Engineer: The target is 4'-phosphopantetheinyl transferase from Marinobacterium lutimaris, or perhaps one domain of it, and the binder is a 76-residue minibinder.
Target sequence: MLSRLNNAEVRVWLTRTNARPINELLALLEPTLSDSERARLGKILSPRRRKEYLMARALMRHALGSEHQEVWETLRFYETGARPEISSARKDIEFSLSHSRQLLCMAIGGSPVGIDCEWRGRKFRPELNEYLNSADDRAVLARLGQLAEDEHPVFSWCLREAWYKASAQHQKTAAAAIPLRRILDSGWQFQIFRISNHFGVIAAQQKFKVEALYCSPFRYELSLNTLEHDRIDHDKIVEATRP
Starting design: MARRHKVGGYVIYAVRSDGEEVPMEVEEIGKNRIKITVANVTIYMYADDLIELLSEEDGEIQFFNGIDLVSIEIEE

Here is the predicted structure of the unmutated complex.
């Protein structure tokens, strides 16, 4: 079993939204859905978006149940705003959820945390693109490693979104984008990753280490509860056929 | 600490943006399950998923370690 998170650690749970068939997700999750979750699901007309919603709720239950060794079926989520709330579960958990295309990620920490992932091919409206790719911001972005120039607007957006989520900003500045340098100098800490043609940014209040778990929720899964038990006997392990 | 690891017939390693390979731990923690540790990042995943991700046309796993961008790379 992994150690309990502290303020210097962030766990990132990753999956693909197509990791499981929708009928399996619905059968698995249906007994645990709250009335507000059922209402939200009922308003989603697109089968693809319904699957994305259900995968997100599966990931949240898997990750949060694993983090606190709780029975995941007892977790309740309520649609009270832009993000679901866990009003009957633990209030000492800080989390942030993001998805883009088929990538779904969830950051969990002991202090305020934000995560955003964005497909590298994402296009922005011309007005927003000018904010995201200003001359000042390009100079900053050029120093952050090997970003291609055409990747700057997407990365800038991803960084800003992670920061907004973590810092509990009430709203984005409507008149102009905050200079990226000011965000980086804000005292907030950031970790940057790329996976499967997506950028990802994690924001937290202190320098932090990242533990990432890439999984299919509740199938073949890496869970915190099973990691230590499975390390012991390589010679006796027979690979199970995937169902 | 080794810099290169065999996984499923492939070799995986980690490099900085200047091309210098960096130490990486890869531990088999169960059937088809691996733990990768590079600097301040730990990744748990199935070995098959790792190979699939890194073998895709634009496949990549990269992270910023506070100083430089680090990439996990694959070759046959």
């Amino acid at each position: 079993m992994l150690s309990r998170l502290n303020n210097a650690e962030v766990r990132v749970w990753l999956t693909r939204t197509n990791a499981r068939p929708i009928n399996e997700l619905l059968a698995l999750l249906e007994p645990t859905l709250s009335d507000s979750e059922r209402a939200r699901l009922g308003k989603i007309l697109s089968p693809r978006r319904r699957k994305e919603y259900l995968m997100a709720r599966a990931l949240m239950r898997h990750a949060l149940g694993s983090e606190h060794q709780e029975v995941w079926e007892t977790l309740r989520f309520y649609e009270t705003g832009a993000r679901p709330e866990i009003s009957s579960a633990r209030k000492d958990i800080e989390f942030s959820l993001s998805h883009s295309r088929q990538l779904l990620c969830m950051a969990i920490g002991g202090s305020p945390v934000g995560i955003d992932c964005e497909w590298r091919g994402r296009k922005f409206r011309p007005e927003l693109n000018e904010y995201l790719n200003s001359a000042d911001d390009r100079a900053v972005l050029a120093r952050l490693g090997q970003l291609a120039e055409d990747e700057h607007p997407v990365f800038s957006w991803c960084l800003r979104e992670a920061w907004y989520k973590a810092s509990a900003q009430h709203q984005k500045t409507a008149a102009a984008a905050i200079p990226l340098r000011r965000i980086l100098d804000s005292g907030w800490q950031f970790q940057i990753f790329r996976i499967s043609n997506h950028f990802g940014v994690i924001a937290a209040q202190q320098k932090f280490k990242v533990e990432a778990l890439y999984c299919s929720p509740f199938r073949y899964e890496l869970s915190l509860n099973t990691l230590e038990h499975d390390r012991i006997d390589h010679d006796k392990i027979v690979e199970a056929t995937r169902p | 600490m080794a810099r290169r690891h065999k996984v499923g017939g492939y070799v995986i390693y980690a490099v900085r943006s200047d091309g210098e390979e960096v130490p990486m731990e890869v531990e088999e923690i169960g059937k088809n399950r691996i733990k990768i540790t590079v600097a301040n990042v730990t990744i748990y995943m199935y070995a098959d998923d790792l190979i699939e991700l890194l073998s895709e046309e634009d496949g990549e796993i990269q992270f910023f370690n506070g100083i430089d961008l680090v990439s996990i790379e694959i070759e046959e």
What does the site look like?

Analyst: Enzymes of this family transfer the phosphopantetheine arm of coenzyme A onto carrier proteins. The site is built largely from two target strand segments, Gln191 to Ile195 and Lys209 to Tyr214, with loops around them. It mixes greasy residues such as Ile192, Leu213 and Tyr214 with charged ones: Arg16, Arg120, Arg194, Glu211 and Asp230. In the starting pose, the binder's strand 5 pairs through its backbone with target residues 210 to 214, and its strand 6 pairs with Ile192 and Arg194. All structures and binding effects discussed here are computed; they are plausible, but nothing has been measured.

Engineer: Take M45I first. Met45 sits on the binder's strand 5 and lies against target Tyr214. What happens with isoleucine there?

Analyst: The substitution is disfavored by the calculation, so the working design keeps Met45. The variant has no reliable predicted pose, so its new contacts are unknown. Isoleucine is also greasy, so lost hydrophobicity is an unlikely cause; the change from a flexible side chain to a branched one may matter.

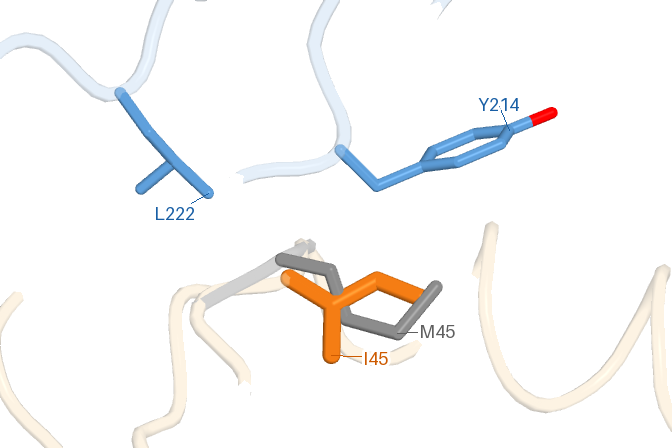
Close-up of M45I, laid onto the earlier design's pose, with the old side chain gray, the new one orange, and target residues Tyr214 and Leu222 blue. The close-ups each come from a single predicted structure, whose polar contacts are dashed; the text follows the consensus of the predictions, so the two can differ.

Engineer: Next is F64Y on strand 6. Phe64 pairs through its backbone with target Ile192 and also rests its ring there. Does adding a hydroxyl change anything?

Analyst: Very little: the variant is neither favored nor disfavored by the calculation, and Phe64 stays. Tyr64 keeps both interactions with Ile192. Elsewhere, binder Ile29 gains contact with target Leu227, while binder Tyr44 loses its hydrogen bond to Glu211. The retained aromatic ring probably explains the similar result.

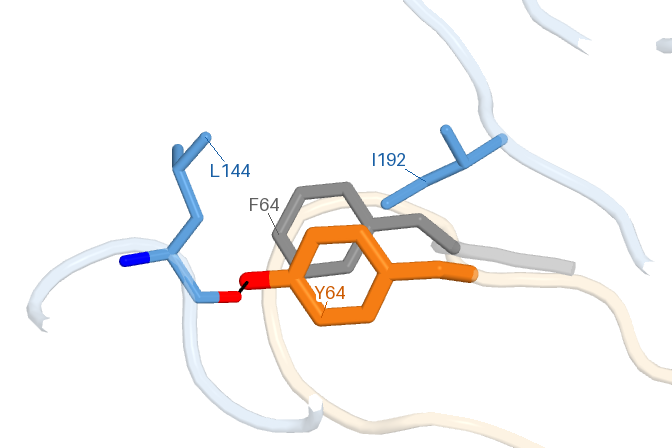
Close-up of F64Y with target residues Leu144 and Ile192.

Engineer: Then K31P, in a binder loop. Lys31 has no steady contact with the target. What does proline do?

Analyst: This one is also a near tie in the calculation, and the working design is unchanged. Pro31 makes no steady target contact either. The predicted pose shifts, and binder Tyr44 loses its contact with Leu227, yet the overall prediction hardly moves.

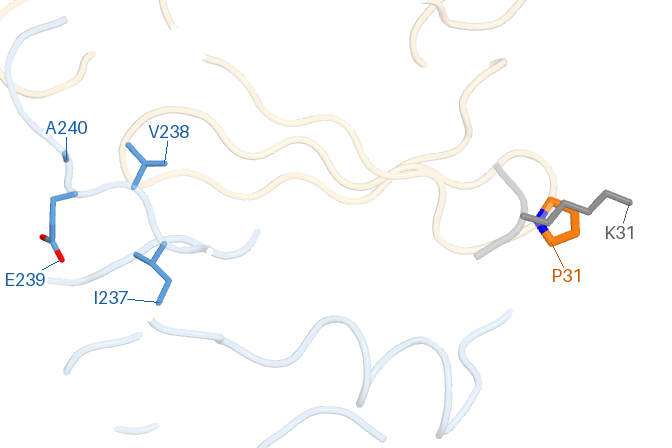
Close-up of K31P with target residues Ile237, Val238, Glu239 and Ala240.

Engineer: Now E56D. Glu56, in a loop, forms a salt bridge with target Arg16. Aspartate keeps the charge on a shorter side chain.

Analyst: The calculation disfavors it, and Glu56 remains. No dependable pose comes with the variant, so the fate of the salt bridge can't be read. Since the charge is the same, the shorter reach toward Arg16 is a reasonable suspect.

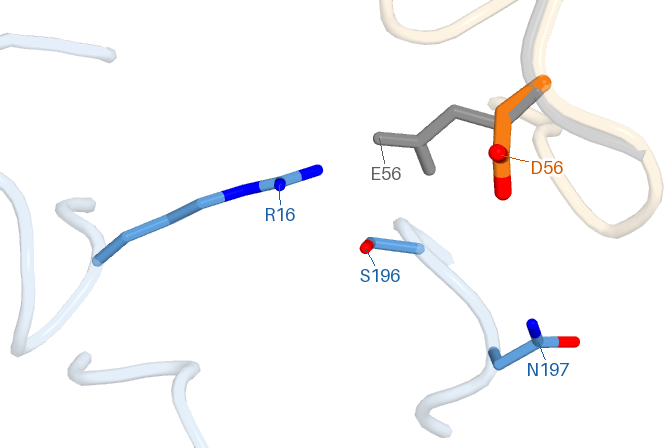
Close-up of E56D, laid onto the earlier design's pose, with target residues Arg16, Ser196 and Asn197.

Engineer: The next variant is L53V/E60N. Leu53, on helix 1, touches target Ile195 and Tyr214; Glu60, in a loop, pairs through its backbone with Ser196. How does the double substitution fare?

Analyst: It is disfavored by the calculation, and neither substitution is carried forward. The predicted pose is too uncertain to give contacts. Valine is smaller than leucine and asparagine lacks glutamate's charge, but this pair can't show which change is responsible.

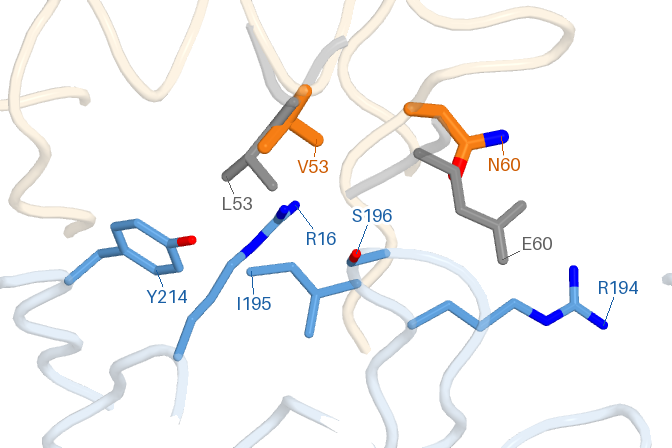
Close-up of L53V/E60N, laid onto the earlier design's pose, with target residues Arg16, Arg194, Ile195, Ser196 and Tyr214.

Engineer: What about Y44S? Tyr44 is in the middle of strand 5. Its side chain hydrogen-bonds to target Glu211 and lies against Glu211, Leu213 and Leu227, while its backbone pairs with Ala212 and Tyr214.

Analyst: Serine is disfavored by the calculation, so Tyr44 stays. The model doesn't settle on a trustworthy pose. The likely reason is size: serine is too small to replace the broad contact made by the tyrosine ring.

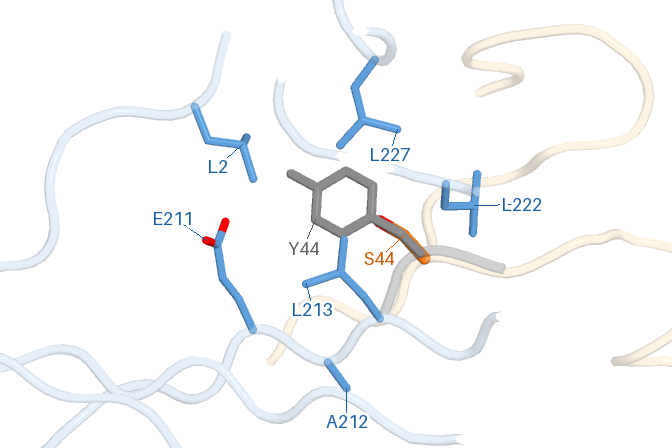
Close-up of Y44S, laid onto the earlier design's pose, with target residues Leu2, Glu211, Ala212, Leu213, Leu222 and Leu227.

Engineer: Consider I29T/Q62S. Ile29, on strand 3, pairs through its backbone with target Arg231 and touches it. Gln62, on strand 6, pairs through its backbone with Arg194, and its side chain adds a hydrogen bond and further contact there.

Analyst: The pair is strongly favored by the calculation, and both substitutions enter the working design. Ser62 keeps the backbone hydrogen bond with Arg194 but not the side chain's interactions. Thr29 loses the pairing with Arg231 and has only slight contact with Thr226 and Leu227. The listed contacts therefore shrink and don't explain the gain, nor can it be assigned to either substitution.

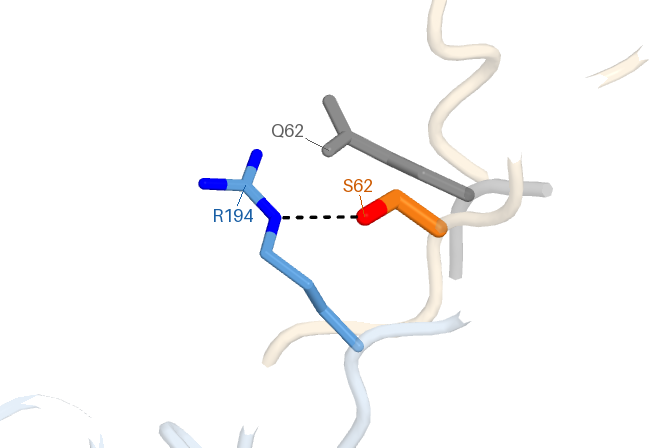
Close-up of the Q62S part of I29T/Q62S with target residue Arg194.

Engineer: With that pair in place, try M45E/D49W. Met45 and Asp49, the latter on helix 1, both touch target Tyr214. One substitution brings in a charge and the other removes one.

Analyst: The variant is strongly disfavored by the calculation, and the working design keeps Met45 and Asp49. It has no well-defined predicted pose. A charged glutamate is a poor substitute for methionine against an aromatic ring, but the bulky tryptophan could be just as much to blame.

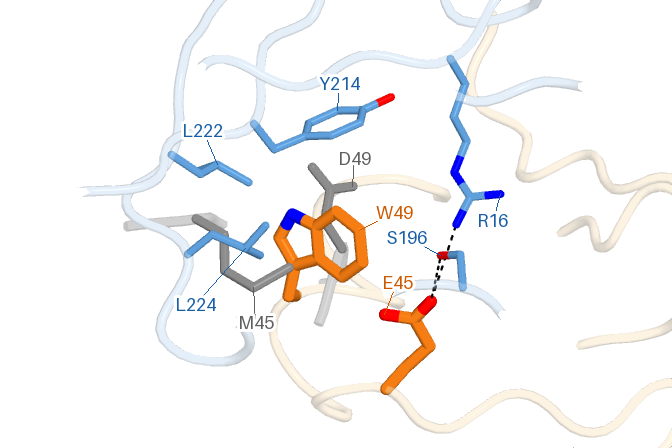
Close-up of M45E/D49W with target residues Arg16, Ser196, Tyr214, Leu222 and Leu224.

Engineer: K35D reverses a charge on strand 4, where Lys35 has no steady contact with the target. Does that matter?

Analyst: It does in the prediction: the substitution is strongly disfavored, and Lys35 is retained. The pose becomes unreliable. Because Lys35 made no steady contact to lose, the interface doesn't explain the result.

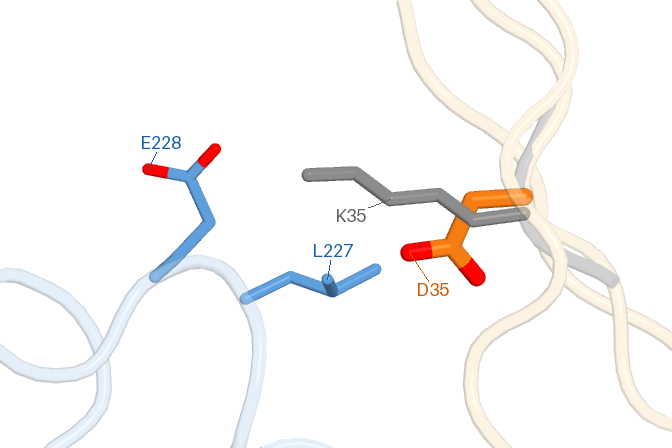
Close-up of K35D, laid onto the earlier design's pose, with target residues Leu227 and Glu228.

Engineer: Y46F removes a hydroxyl at the end of strand 5. Tyr46 lies against target Tyr220.

Analyst: Phenylalanine is favored by the calculation and joins the working design. Phe46 still rests on Tyr220, the pose shifts, and binder Asn40 gains contact with Lys209. Perhaps the less polar ring simply suits this aromatic neighbor better.

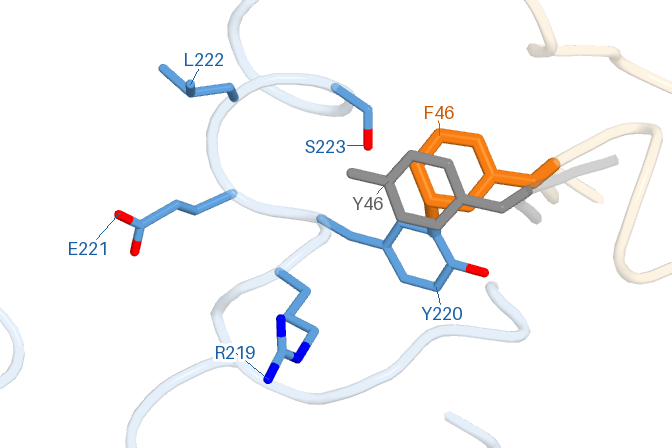
Close-up of Y46F with target residues Arg219, Tyr220, Glu221, Leu222 and Ser223.

Engineer: From there, L69Y. Leu69 is on strand 7 and has only slight contact with target Arg194.

Analyst: Tyrosine is favored by the calculation, so it too is carried forward. Tyr69 now reaches Gln146, Ile192 and Arg194. Elsewhere, binder Arg33 gains contact with Leu222 and Leu227, and Tyr44 with Leu224. The larger aromatic side chain probably helps by covering more of the target.

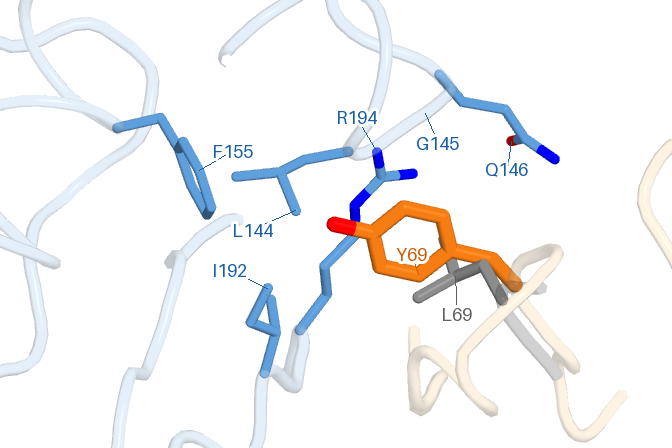
Close-up of L69Y with target residues Leu144, Gly145, Gln146, Phe155, Ile192 and Arg194.

Engineer: Back to position 29 with T29V. In the current working design, Thr29 has no steady target contact. Is a greasier side chain useful?

Analyst: The calculation shows no real preference, and Thr29 stays. Val29 has slight contact with Leu227, Glu228 and His229, while Tyr44 loses Leu224. Those weak new touches don't amount to a predicted gain.

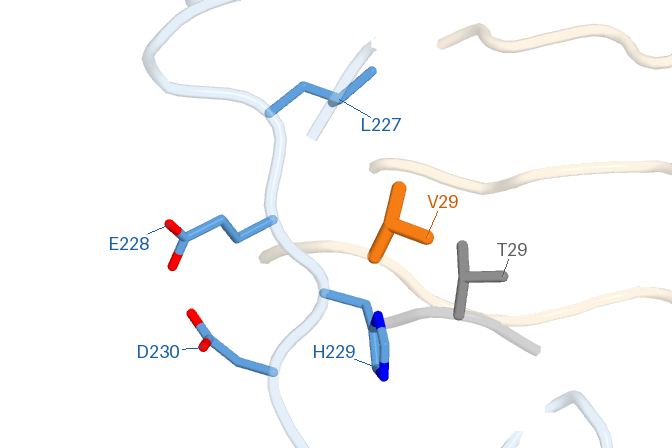
Close-up of T29V with target residues Leu227, Glu228, His229 and Asp230.

Engineer: L53I tests position 53 on its own. Leu53 still touches Ile195 and Tyr214, and isoleucine has the same number of atoms.

Analyst: Even so, it is strongly disfavored by the calculation, and Leu53 is kept. The pose can't be trusted, so there are no new contacts to compare. As size and greasiness are nearly unchanged, the different branching may be what matters.

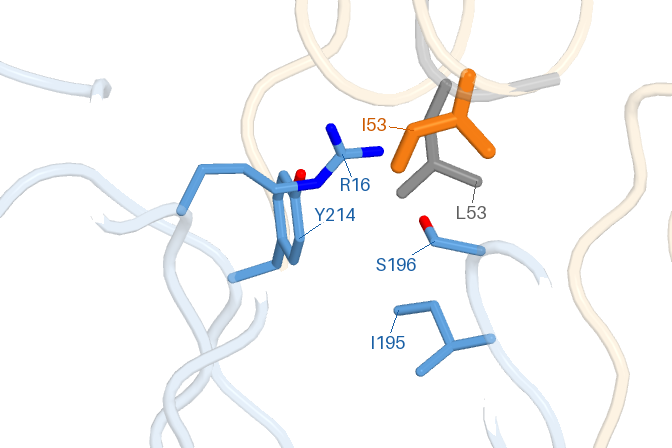
Close-up of L53I, laid onto the earlier design's pose, with target residues Arg16, Ile195, Ser196 and Tyr214.

Engineer: And M45V? Met45 still lies against Tyr214.

Analyst: Valine is strongly disfavored by the calculation, leaving Met45 in place. Again, the variant lacks a dependable pose. Valine is shorter than methionine and probably fills less of the space beside Tyr214.

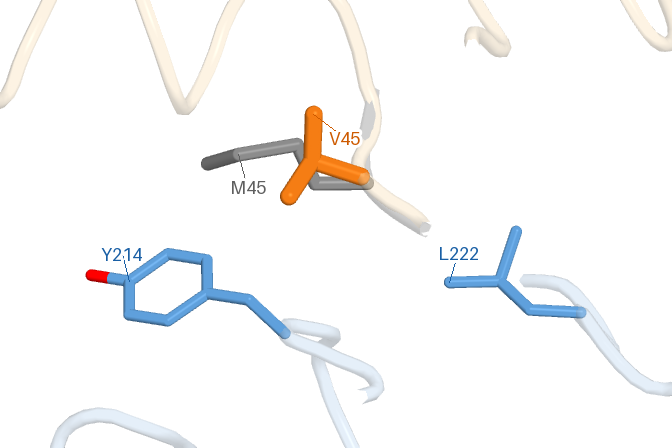
Close-up of M45V, laid onto the earlier design's pose, with target residues Tyr214 and Leu222.

Engineer: T29V/G30A combines the earlier valine with a neighboring change on strand 3. Neither Thr29 nor Gly30 has steady contact with the target.

Analyst: The pair is disfavored by the calculation, and the working design doesn't change. Val29 has slight contact with Leu227, Ala30 has no steady contact, and binder Val41 loses its contact with target Val210. T29V alone was neutral, so suspicion falls on G30A, either by itself or in combination.

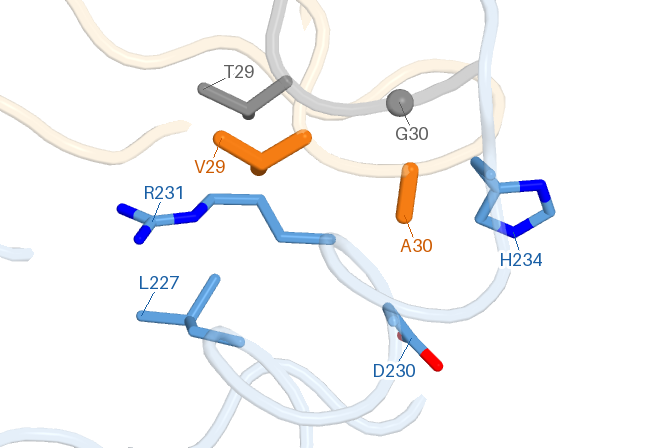
Close-up of T29V/G30A with target residues Leu227, Asp230, Arg231 and His234.

Engineer: Now E60V. In the working design, Glu60 forms salt bridges with target Arg120 and Arg194, lies against Arg194, and pairs through its backbone with Ser196.

Analyst: It is strongly disfavored by the calculation, so Glu60 stays. Val60 keeps the backbone hydrogen bond with Ser196 but loses both salt bridges. Binder Ser17 also loses its hydrogen bond to Gln146, and Arg33 its contacts with Leu222 and Leu227, though Thr42 gains Glu211. Removing a negative charge that faces two arginines is the likely cause.

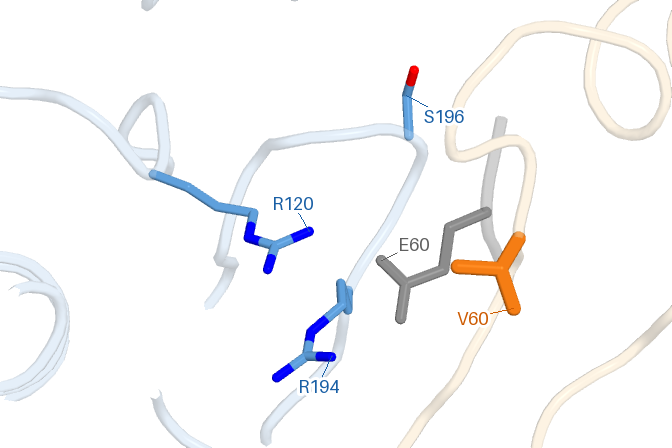
Close-up of E60V with target residues Arg120, Arg194 and Ser196.

Engineer: E56R returns to the loop residue that forms a salt bridge with target Arg16, this time reversing its charge.

Analyst: Arginine is strongly disfavored by the calculation, and Glu56 is retained. The model offers no firm pose. Placing a positive charge opposite Arg16 should replace attraction with repulsion, which fits the prediction.

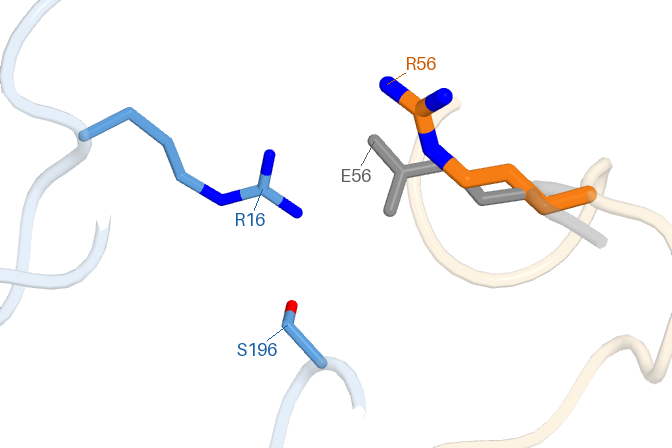
Close-up of E56R, laid onto the earlier design's pose, with target residues Arg16 and Ser196.

Engineer: Those are all the variants. Which design comes out best?

Analyst: The best is the working design that took in L69Y. It carries I29T, Q62S, Y46F and L69Y, and is strongly favored over the start by the calculation.
Final design: MARRHKVGGYVIYAVRSDGEEVPMEVEETGKNRIKITVANVTIYMFADDLIELLSEEDGEISFFNGIDYVSIEIEE

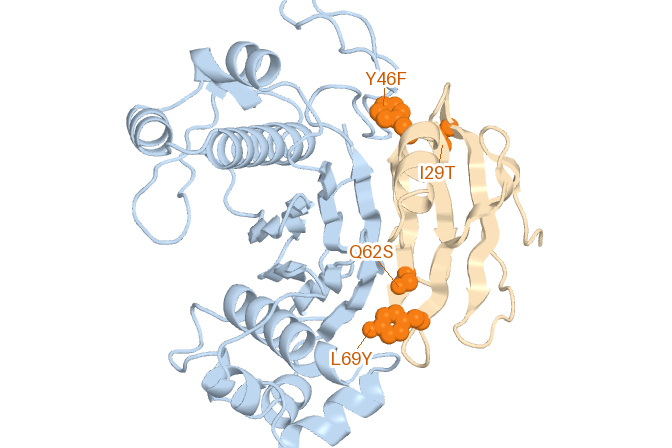
The whole final complex, with the target pale blue, the binder pale orange, and the side chains that differ from the start shown as orange spheres.

Engineer: So what does this target want from a binder?

Analyst: The predictions favor a greasy, well-fitted center with acids at its edge. Around target Tyr214, they favor methionine at 45 and leucine at 53: isoleucine fails at both, and valine fails at 45. Valine at 53 was tried only alongside E60N, so that evidence is weaker. Tyrosine at 44 is favored over small, polar serine.

Aromatic side chains suit three more positions: phenylalanine at 46 beside Tyr220, tyrosine at 69 across Gln146, Ile192 and Arg194, and either of the two at 64 against Ile192.

Facing the target's arginines, the predictions favor glutamate at 56 for Arg16, where both a shorter acid and a reversed charge do worse. They also favor glutamate at 60 for Arg120 and Arg194, where valine does worse. Arg33 pairs with Asp230 in the final pose, but no substitution tests it.

Away from the main contacts, position 31 tolerates proline, and position 29 accepts threonine or valine about equally. Serine at 62 came in together with threonine at 29, so its own share of the gain is unknown. Aspartate at 35 is best avoided, though the contacts don't say why, and glycine at 30 looks worth keeping, with less certainty.